Nanobody substitutions against a Bacteroidota guanylate cyclase domain-containing protein

The target is a guanylate cyclase domain-containing protein from Bacteroidota: MKYQKRICCFIDILGFKKHIDETVNDNGEENIKKIESIKHILKLTKKITNDLGFSKSKVITYFSDSIVISYKYDEPSQLFYTILDLLYVSFELANKGYLTRGGVSVGKLVHSSKYIFGPALVEAYDLESKKAKFPRIIVSEEVIKIGVTHRKDFHSEKDESEYLMNILTLDDDGYYFIDYITKASSEFDDLEYDLFYYIQNIKKSFFTNYKNETLDVKEKLDWLKIKLNNHIKQIQENVKNPVFDSEIRDLYSSLTNVK

The starting nanobody, numbered sequentially along its chain: QVQLQESGGGLVQAGGSLRLSCAASGSTSNIYAMGWYRQAPGKEREFVAGITRSGRTTYADSVKGRFTISRDNDTVYLQMNSLKPEDTAVYYCAALPSLVPSEYNYNDYWGQGTQVTVSS

In silico complex, binder last:
């Protein structure tokens, strides 16, 4: 068929190549336990994407450690629903011990169950591989502008921008990213307790063996550490307000930074 | 842009009861917790009670057991029982501070206040 103009999301699960390399030793011997963990990651990814919100135009393709999700760009508020889907993917994978990196583009794409190709895919891949740098899914100001233009009839431009910024954060290099670190509160049933355990799980998953990681991995984890520690500091300041009961204040006062 | 409108204040004898209401309108989706503050003449404004979207409640020690906060969508109620003269104050409905700050979730929305007077 012909190209459609679509929002294209290219998402990579970080560290997958290392996990694959560990499945066979230098003698060609297979490590069955490591092979099973690869299968677990792939099954987890499909389970997470099965739980994404409904969209009539959504198409998903899996390539080993990569996921490509696309939507028609001009469905009402579709960028917002796309960003919600990506928050869920990032949040659920982080909570299970896997970081993601990615890019979001808008452009010409063929995306079906059998084929995916087009300039939007190339752009989303380039954003992921060359611009993201850190474990984040980036969104340009240009893409945000397109999304705000195609908002629901009853949303003002200001309202749509606010909805997007409830999930997106402007990073130091001028890219917006899906803030699974500080803006995942919509994924919690009981914010005060779920947030605490989410933070503890991120610390356990990514920083227990931090000192033994390669320089390249440490640079990515340093980005995460800075964001997480700033978030912890802000929470600990906010929880002092008398609106929070003493159990919640004590819980968060015990929370420590990543060192 | 959130607007908060209090109602239900008035004059009551000690031991009596009042029910305050606060209706929120506008862009309310960013408000996780709502509640009440009060300010007596010559005193600082103090927290009274709060309720989160998930229904978790918090009370100042001075009102525990006497006041009950509840929520029905964007309307918050404060049932005040066994009222004492020291409960006399202007009661303000407010969006409460979030545990998780955001530029769009950080807000200082207050109602105009409603007078509660408890006579002895």
């Amino acid at each position: 068929m012909k190209y459609q103009k679509r929002i294209c999301c290219f998402i990579d699960i970080l560290g997958f190549k290392k996990h694959i390399d560990e499945t066979v030793n230098d003698n060609g011997e297979e490590n069955i336990k490591k092979i099973e963990s690869i299968k677990h990651i792939l099954k987890l990814t499909k389970k997470i994407t099965n739980d994404l919100g409904f969209s009539k135009s959504k198409v998903i393709t899996y390539f080993s450690d990569s996921i490509v999700i696309s939507y028609k760009y001009d469905e009402p508020s579709q960028l917002f629903y796309t960003i919600l889907d990506l928050l869920y993917v990032s949040f659920e994978l982080a909570n299970k011990g896997y970081l993601t990196r990615g890019g979001v583009s808008v452009g010409k794409l063929v995306h079906s169950s059998k084929y995916i190709f087009g300039p939007a895919l190339v752009e989303a891949y380039d954003l992921e591989s060359k611009k993201a740098k850190f474990p984040r899914i980036i969104v340009s100001e240009e893409v945000i502008k397109i999304g705000v233009t195609h908002r629901k009839d009853f949303h003002s431009e200001k309202d749509e921008s606010e909805y997007l910024m409830n999930i997106l954060t402007l990073d130091d290099d001028g890219y917006y990213f899906i803030d699974y670190i500080t803006k995942a509160s919509s994924e919690f049933d009981d914010l005060e307790y779920d947030l605490f355990y989410y933070i503890q799980n991120i610390k356990k998953s990514f920083f227990t063996n931090y000192k033994n990681e390669t320089l390249d991995v440490k640079e990515k984890l340093d980005w995460l550490k800075i964001k997480l520690n700033n978030h912890i500091k802000q929470i600990q300041e906010n929880v002092k307000n008398p609106v929070f009961d003493s159990e919640i204040r004590d819980l968060y006062s015990s929370l420590t930074n990543v060192k | 842009q959130v607007q908060l409108q209090e109602s239900g204040g008035g004059l009551v004898q000690a031991g009596g009861s009042l029910r305050l209401s606060c209706a929120a309108s506008g862009s309310t989706s960013n408000i996780y917790a709502m509640g009440w503050y009060r300010q007596a003449p010559g005193k600082e404004r103090e927290f009274v009670a709060g309720i989160t979207r998930s229904g978790r409640t918090t009370y100042a020690d001075s009102v525990k057991g006497r006041f009950t906060i509840s929520r029905d969508n964007d309307t918050v109620y404060l049932q005040m029982n066994s009222l004492k003269p020291e409960d006399t104050a202007v009661y303000y409905c407010a969006a409460l501070p979030s545990l998780v700050p955001s530029e769009y979730n950080y807000n200082d929305y207050w109602g105009q206040g409603t007078q509660v007077t408890v006579s002895s």

All structures and binding effects here are computed and would need experiments to confirm them.

Round 1 makes Y32->N + L99->I, and predicted affinity rises. In the binder's CDR1, N32 still rests against target L191 but gives up the tyrosine's hydrogen bond to target E192. In CDR3, I99 keeps the leucine's contacts with target E192, I235, V239, F244 and Y252 and its backbone hydrogen bond to N238, and also reaches L191. Isoleucine may fit this largely hydrophobic patch better, though neither substitution is tested alone. Both carry forward.

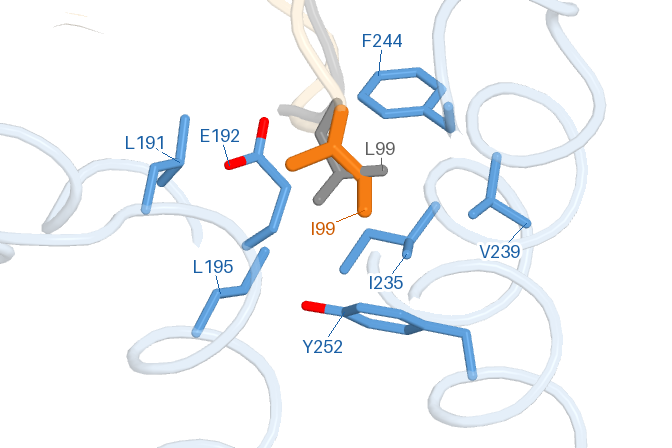
L99->I near target L191, I235, V239 and F244, with the old side chain gray, the new one orange and target residues blue. Here and below, any dashes link polar atoms that lie close in one sampled model; the text counts only contacts that most of the models share.

Round 2 tries N32->V, and the design ranks far worse, with no reliable bound structure. Binder N32 lies against target L191, so a hydrophobic replacement looks reasonable. However, the acidic target E192 is also close, and this spot may prefer a side chain with a polar group. N32 stays.

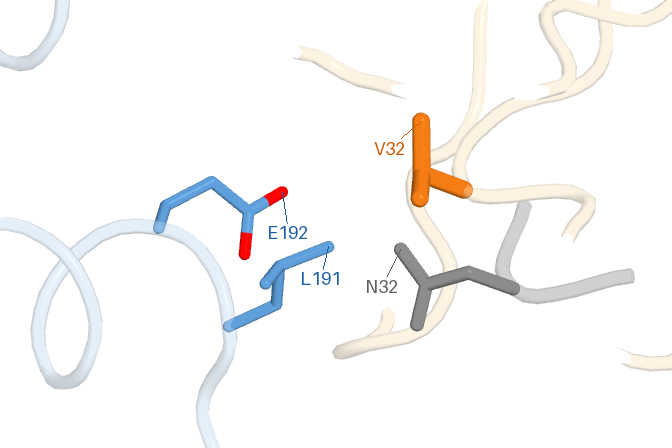
N32->V beside target L191 and E192.

With S54->A + P97->R + I99->M + Y104->L in round 3, predicted affinity falls sharply. In the running best, binder S54 grazes target D189 and D190, P97 touches V243, I99 sits in the hydrophobic patch and Y104 leans on E162. Putting a charge beside a valine or loosening the fit at binder position 99 could be costly, but the complex is too uncertain to assign blame.

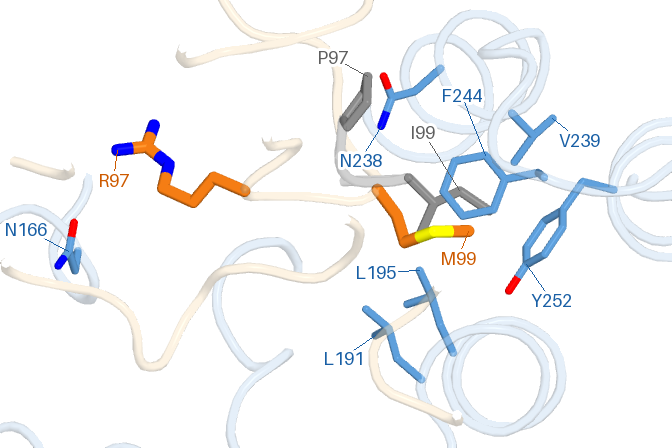
I99->M and P97->R, with target L191, N238, V239 and F244.

Round 4 combines N30->G + N32->Y + I99->F + D108->N and ranks much worse, again without a dependable binding mode. Binder N30 only brushes target N166, D108 has no lasting contact, and Y32 restores the starting residue. That makes crowding by the phenylalanine at binder position 99 a plausible suspect, though an unproven one.

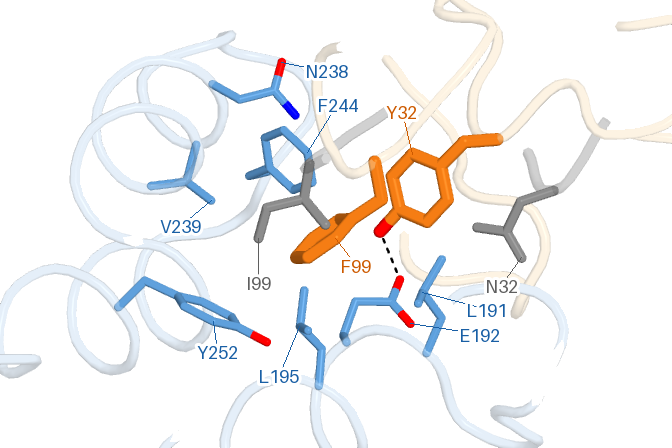
I99->F and N32->Y, with target L191, E192, V239 and F244.

L96->F is the only substitution in round 5, and predicted affinity falls steeply. Binder L96, in CDR3, just skims target V243. A larger hydrophobic side chain could in principle close that gap, yet this sequence yields no trustworthy complex. The contacts do not explain why, and the running best is unchanged.

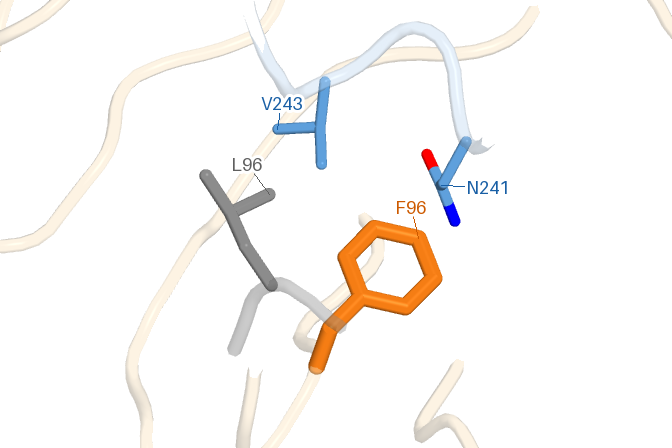
L96->F near target N241 and V243.

Round 6 pairs L96->F + N107->K and also ranks far below the running best. Binder N107 has no stable contact with the target, and the placement of the variant is again unresolved. Since L96->F alone behaves the same way, all we learn is that the lysine does not rescue it.

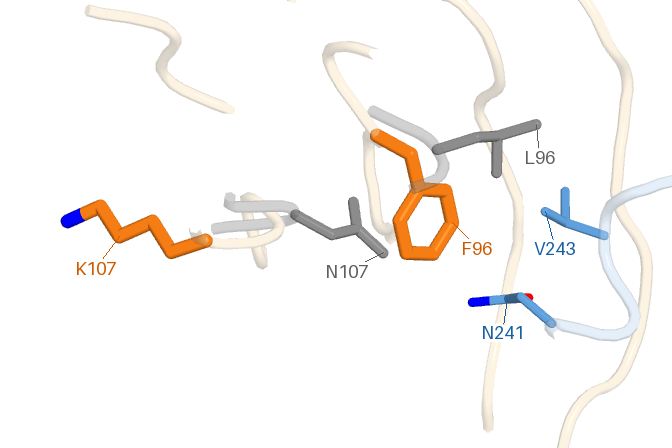
L96->F + N107->K, with target N241 and V243.

In round 7, S98->Q makes predicted affinity fall a long way. Binder S98 lightly touches target L191, N238 and F244, right beside the binder's I99. Glutamine may be too long for that space, although there is no convincing bound model in which to check.

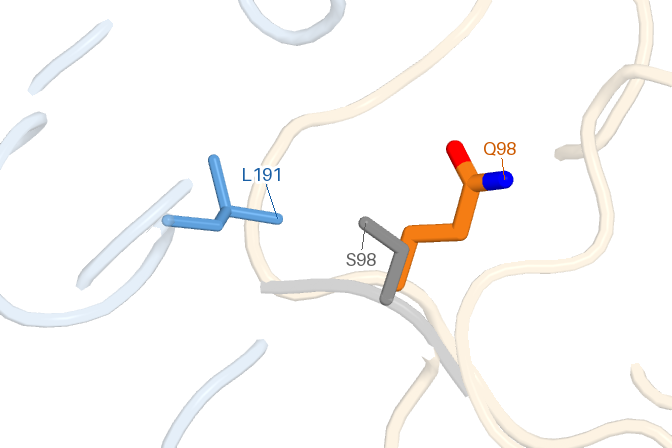
S98->Q next to target L191.

Round 8 tests S54->R in CDR2, which ranks far worse. Binder S54 is just within reach of target D189 and D190, so arginine might be expected to form a salt bridge. Instead, the complex can no longer be placed with confidence. Bulk may be the problem, as nearby opposite charges help only if the side chain has room to meet them.

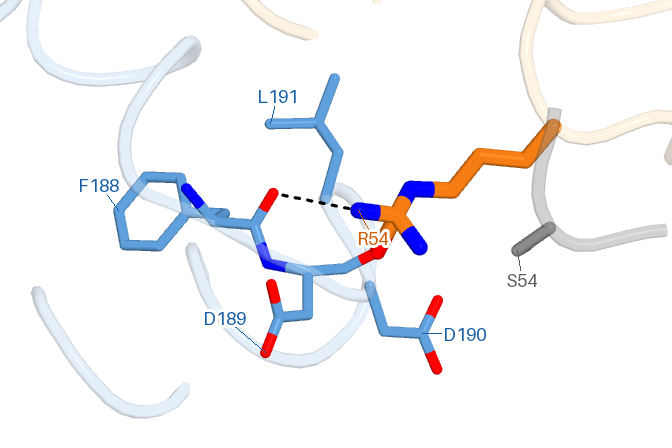
S54->R by target F188, D189, D190 and L191.

Round 9 brings T58->S + I99->L + V100->S + Y104->G, and predicted affinity falls heavily. Beforehand, binder T58 hydrogen bonds to the backbone of target V243 and touches D245, V100 rests on H231, and Y104 on E162. The variant undoes the isoleucine, makes binder position 100 polar and adds a flexible glycine to CDR3. With no credible bound structure, these effects cannot be separated.

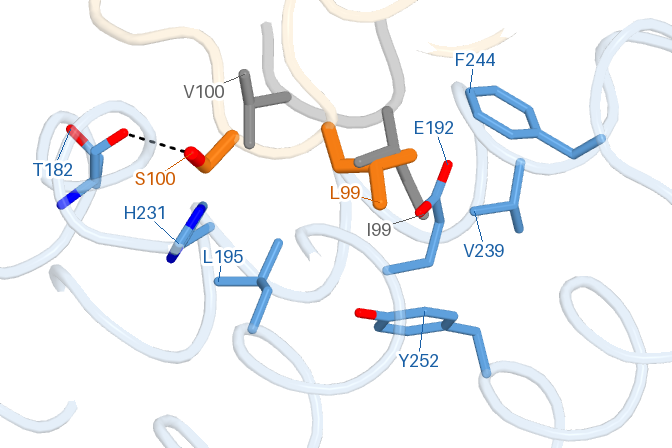
I99->L and V100->S, with target L195, H231, V239 and F244.

P101->R, in round 10, ranks much worse. Binder P101 in CDR3 sits against H231 and Q234 on a target helix. A long, charged side chain may not fit there, but that is an inference, because the variant has no well-defined binding mode. The round 1 design remains the running best.

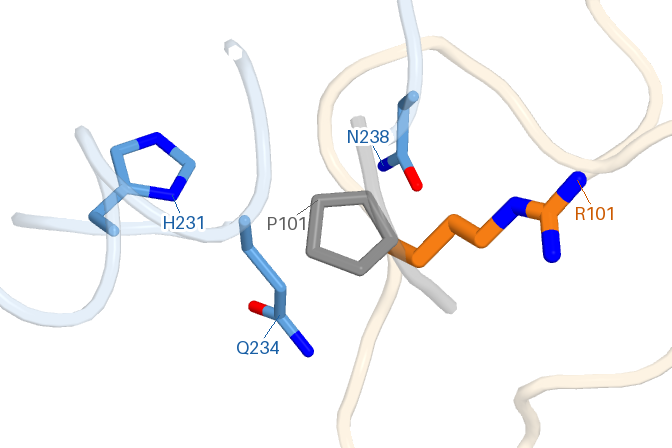
P101->R near target H231, Q234 and N238.

Round 11 makes T58->S + V100->A + P101->A + Y104->E, and predicted affinity rises. Binder S58 now hydrogen bonds to the backbone of target P242 as well as V243, and still touches D245. Binder A100 makes only glancing contacts, while A101 forms a backbone hydrogen bond to target N238, possibly helped by the amide hydrogen that proline lacks. Binder E104 lets go of target E162.

The interface shifts elsewhere too. Binder A33 meets target V243, T52 meets F244 and S54 hydrogen bonds to E192, while binder N32 and P97 lose their packing on target L191 and V243, respectively. Smaller side chains may let the nanobody settle differently, but no single substitution can take the credit. All four carry forward.

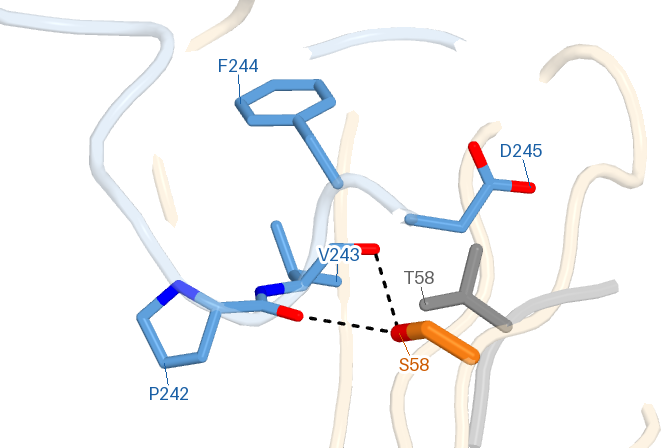
T58->S beside target P242, V243, F244 and D245.

Round 12 tries R56->A, and the design ranks far worse. Binder R56, in CDR2, forms a salt bridge with target D190 and lies along E192, Y193 and I248. Alanine keeps none of these contacts, which suggests that the arginine's charge and reach matter on this acidic surface. R56 stays.

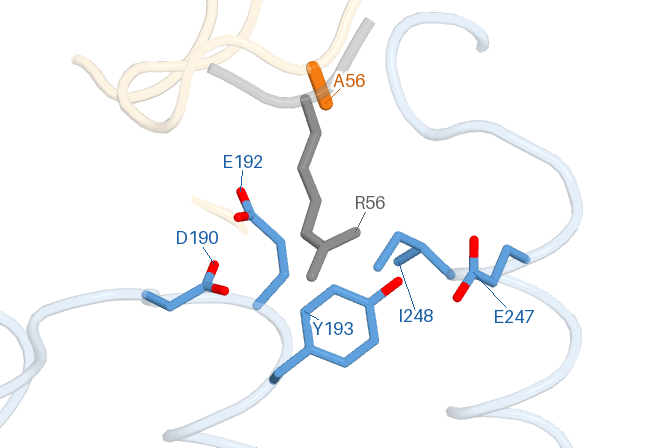
R56->A, with target D190, E192, Y193 and I248.

Round 13 applies L96->F to the running best from round 11, and predicted affinity rises. Binder L96 already presses on target V243 in this background, and F96 does too. Nearby, binder A33 gains contact with target F244, S98 with L191 and I99 with L195, while a hydrogen bond between binder N32 and target E192 is lost. The same substitution ranked far worse in round 5, so the round 11 changes appear to have created a setting that suits the ring. F96 is kept.

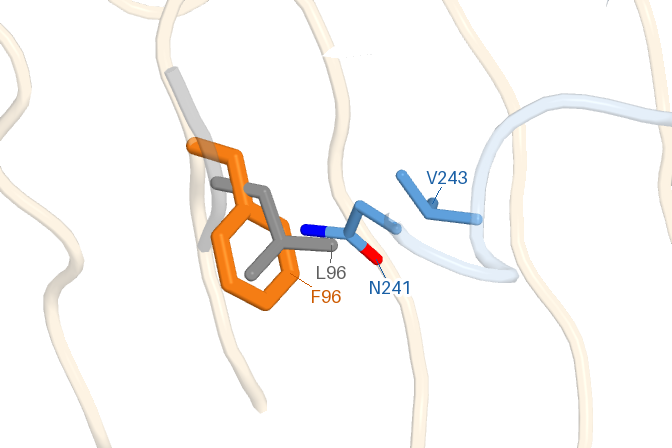
L96->F, with target N241 and V243.

With A101->F in round 14, predicted affinity falls sharply. The backbone hydrogen bond from binder position 101 to target N238 survives, but binder Y106 loses both its packing on N238 and its hydrogen bond to target N241. The ring probably displaces this part of CDR3, consistent with the arginine result at the same position. A101 stays.

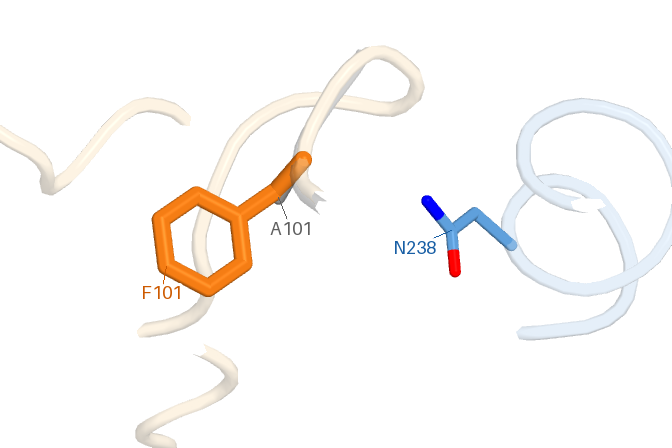
A101->F beside target N238.

The best design overall is the one from round 13, carrying Y32->N + T58->S + L96->F + L99->I + V100->A + P101->A + Y104->E. It ranks far better than the start and has a confidently predicted interface.

Its sequence: QVQLQESGGGLVQAGGSLRLSCAASGSTSNINAMGWYRQAPGKEREFVAGITRSGRTSYADSVKGRFTISRDNDTVYLQMNSLKPEDTAVYYCAAFPSIAASEENYNDYWGQGTQVTVSS

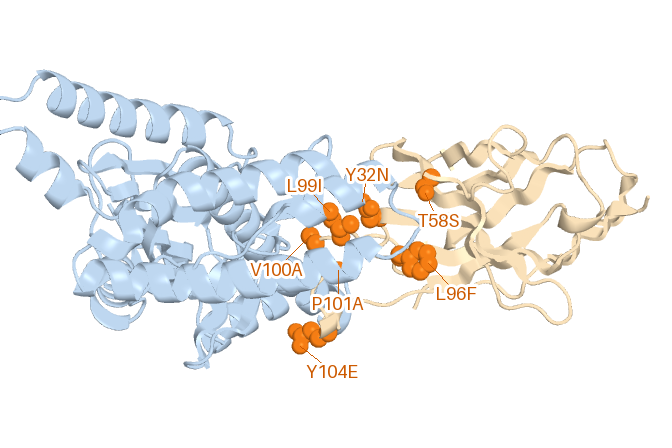
The whole final complex, with the target pale blue, the binder pale orange and side chains that differ from the start as orange spheres.

The predictions favor a branched aliphatic side chain at binder position 99, with isoleucine reaching target L195, I235, V239, F244 and Y252. They also favor hydrophobic cover for the target loop from P242 to F244, supplied by binder A33, F47, T52 and F96, although the phenylalanine at 96 helps only after the round 11 changes.

Around that core, the modelled interface relies on binder R56 for the salt bridge to target D190, and on small polar side chains at binder 54 and 58 for hydrogen bonds to target E192 and the backbone of P242. Target N238 takes backbone hydrogen bonds from binder I99 and A101, while target N241 pairs with binder Y37 and Y106.

The predictions argue against removing binder R56 or putting bulky residues at binder 101. In the earlier background where they are tested, valine at 32, arginine at 54 and glutamine at 98 are also disfavored, so keep those binder positions small and polar.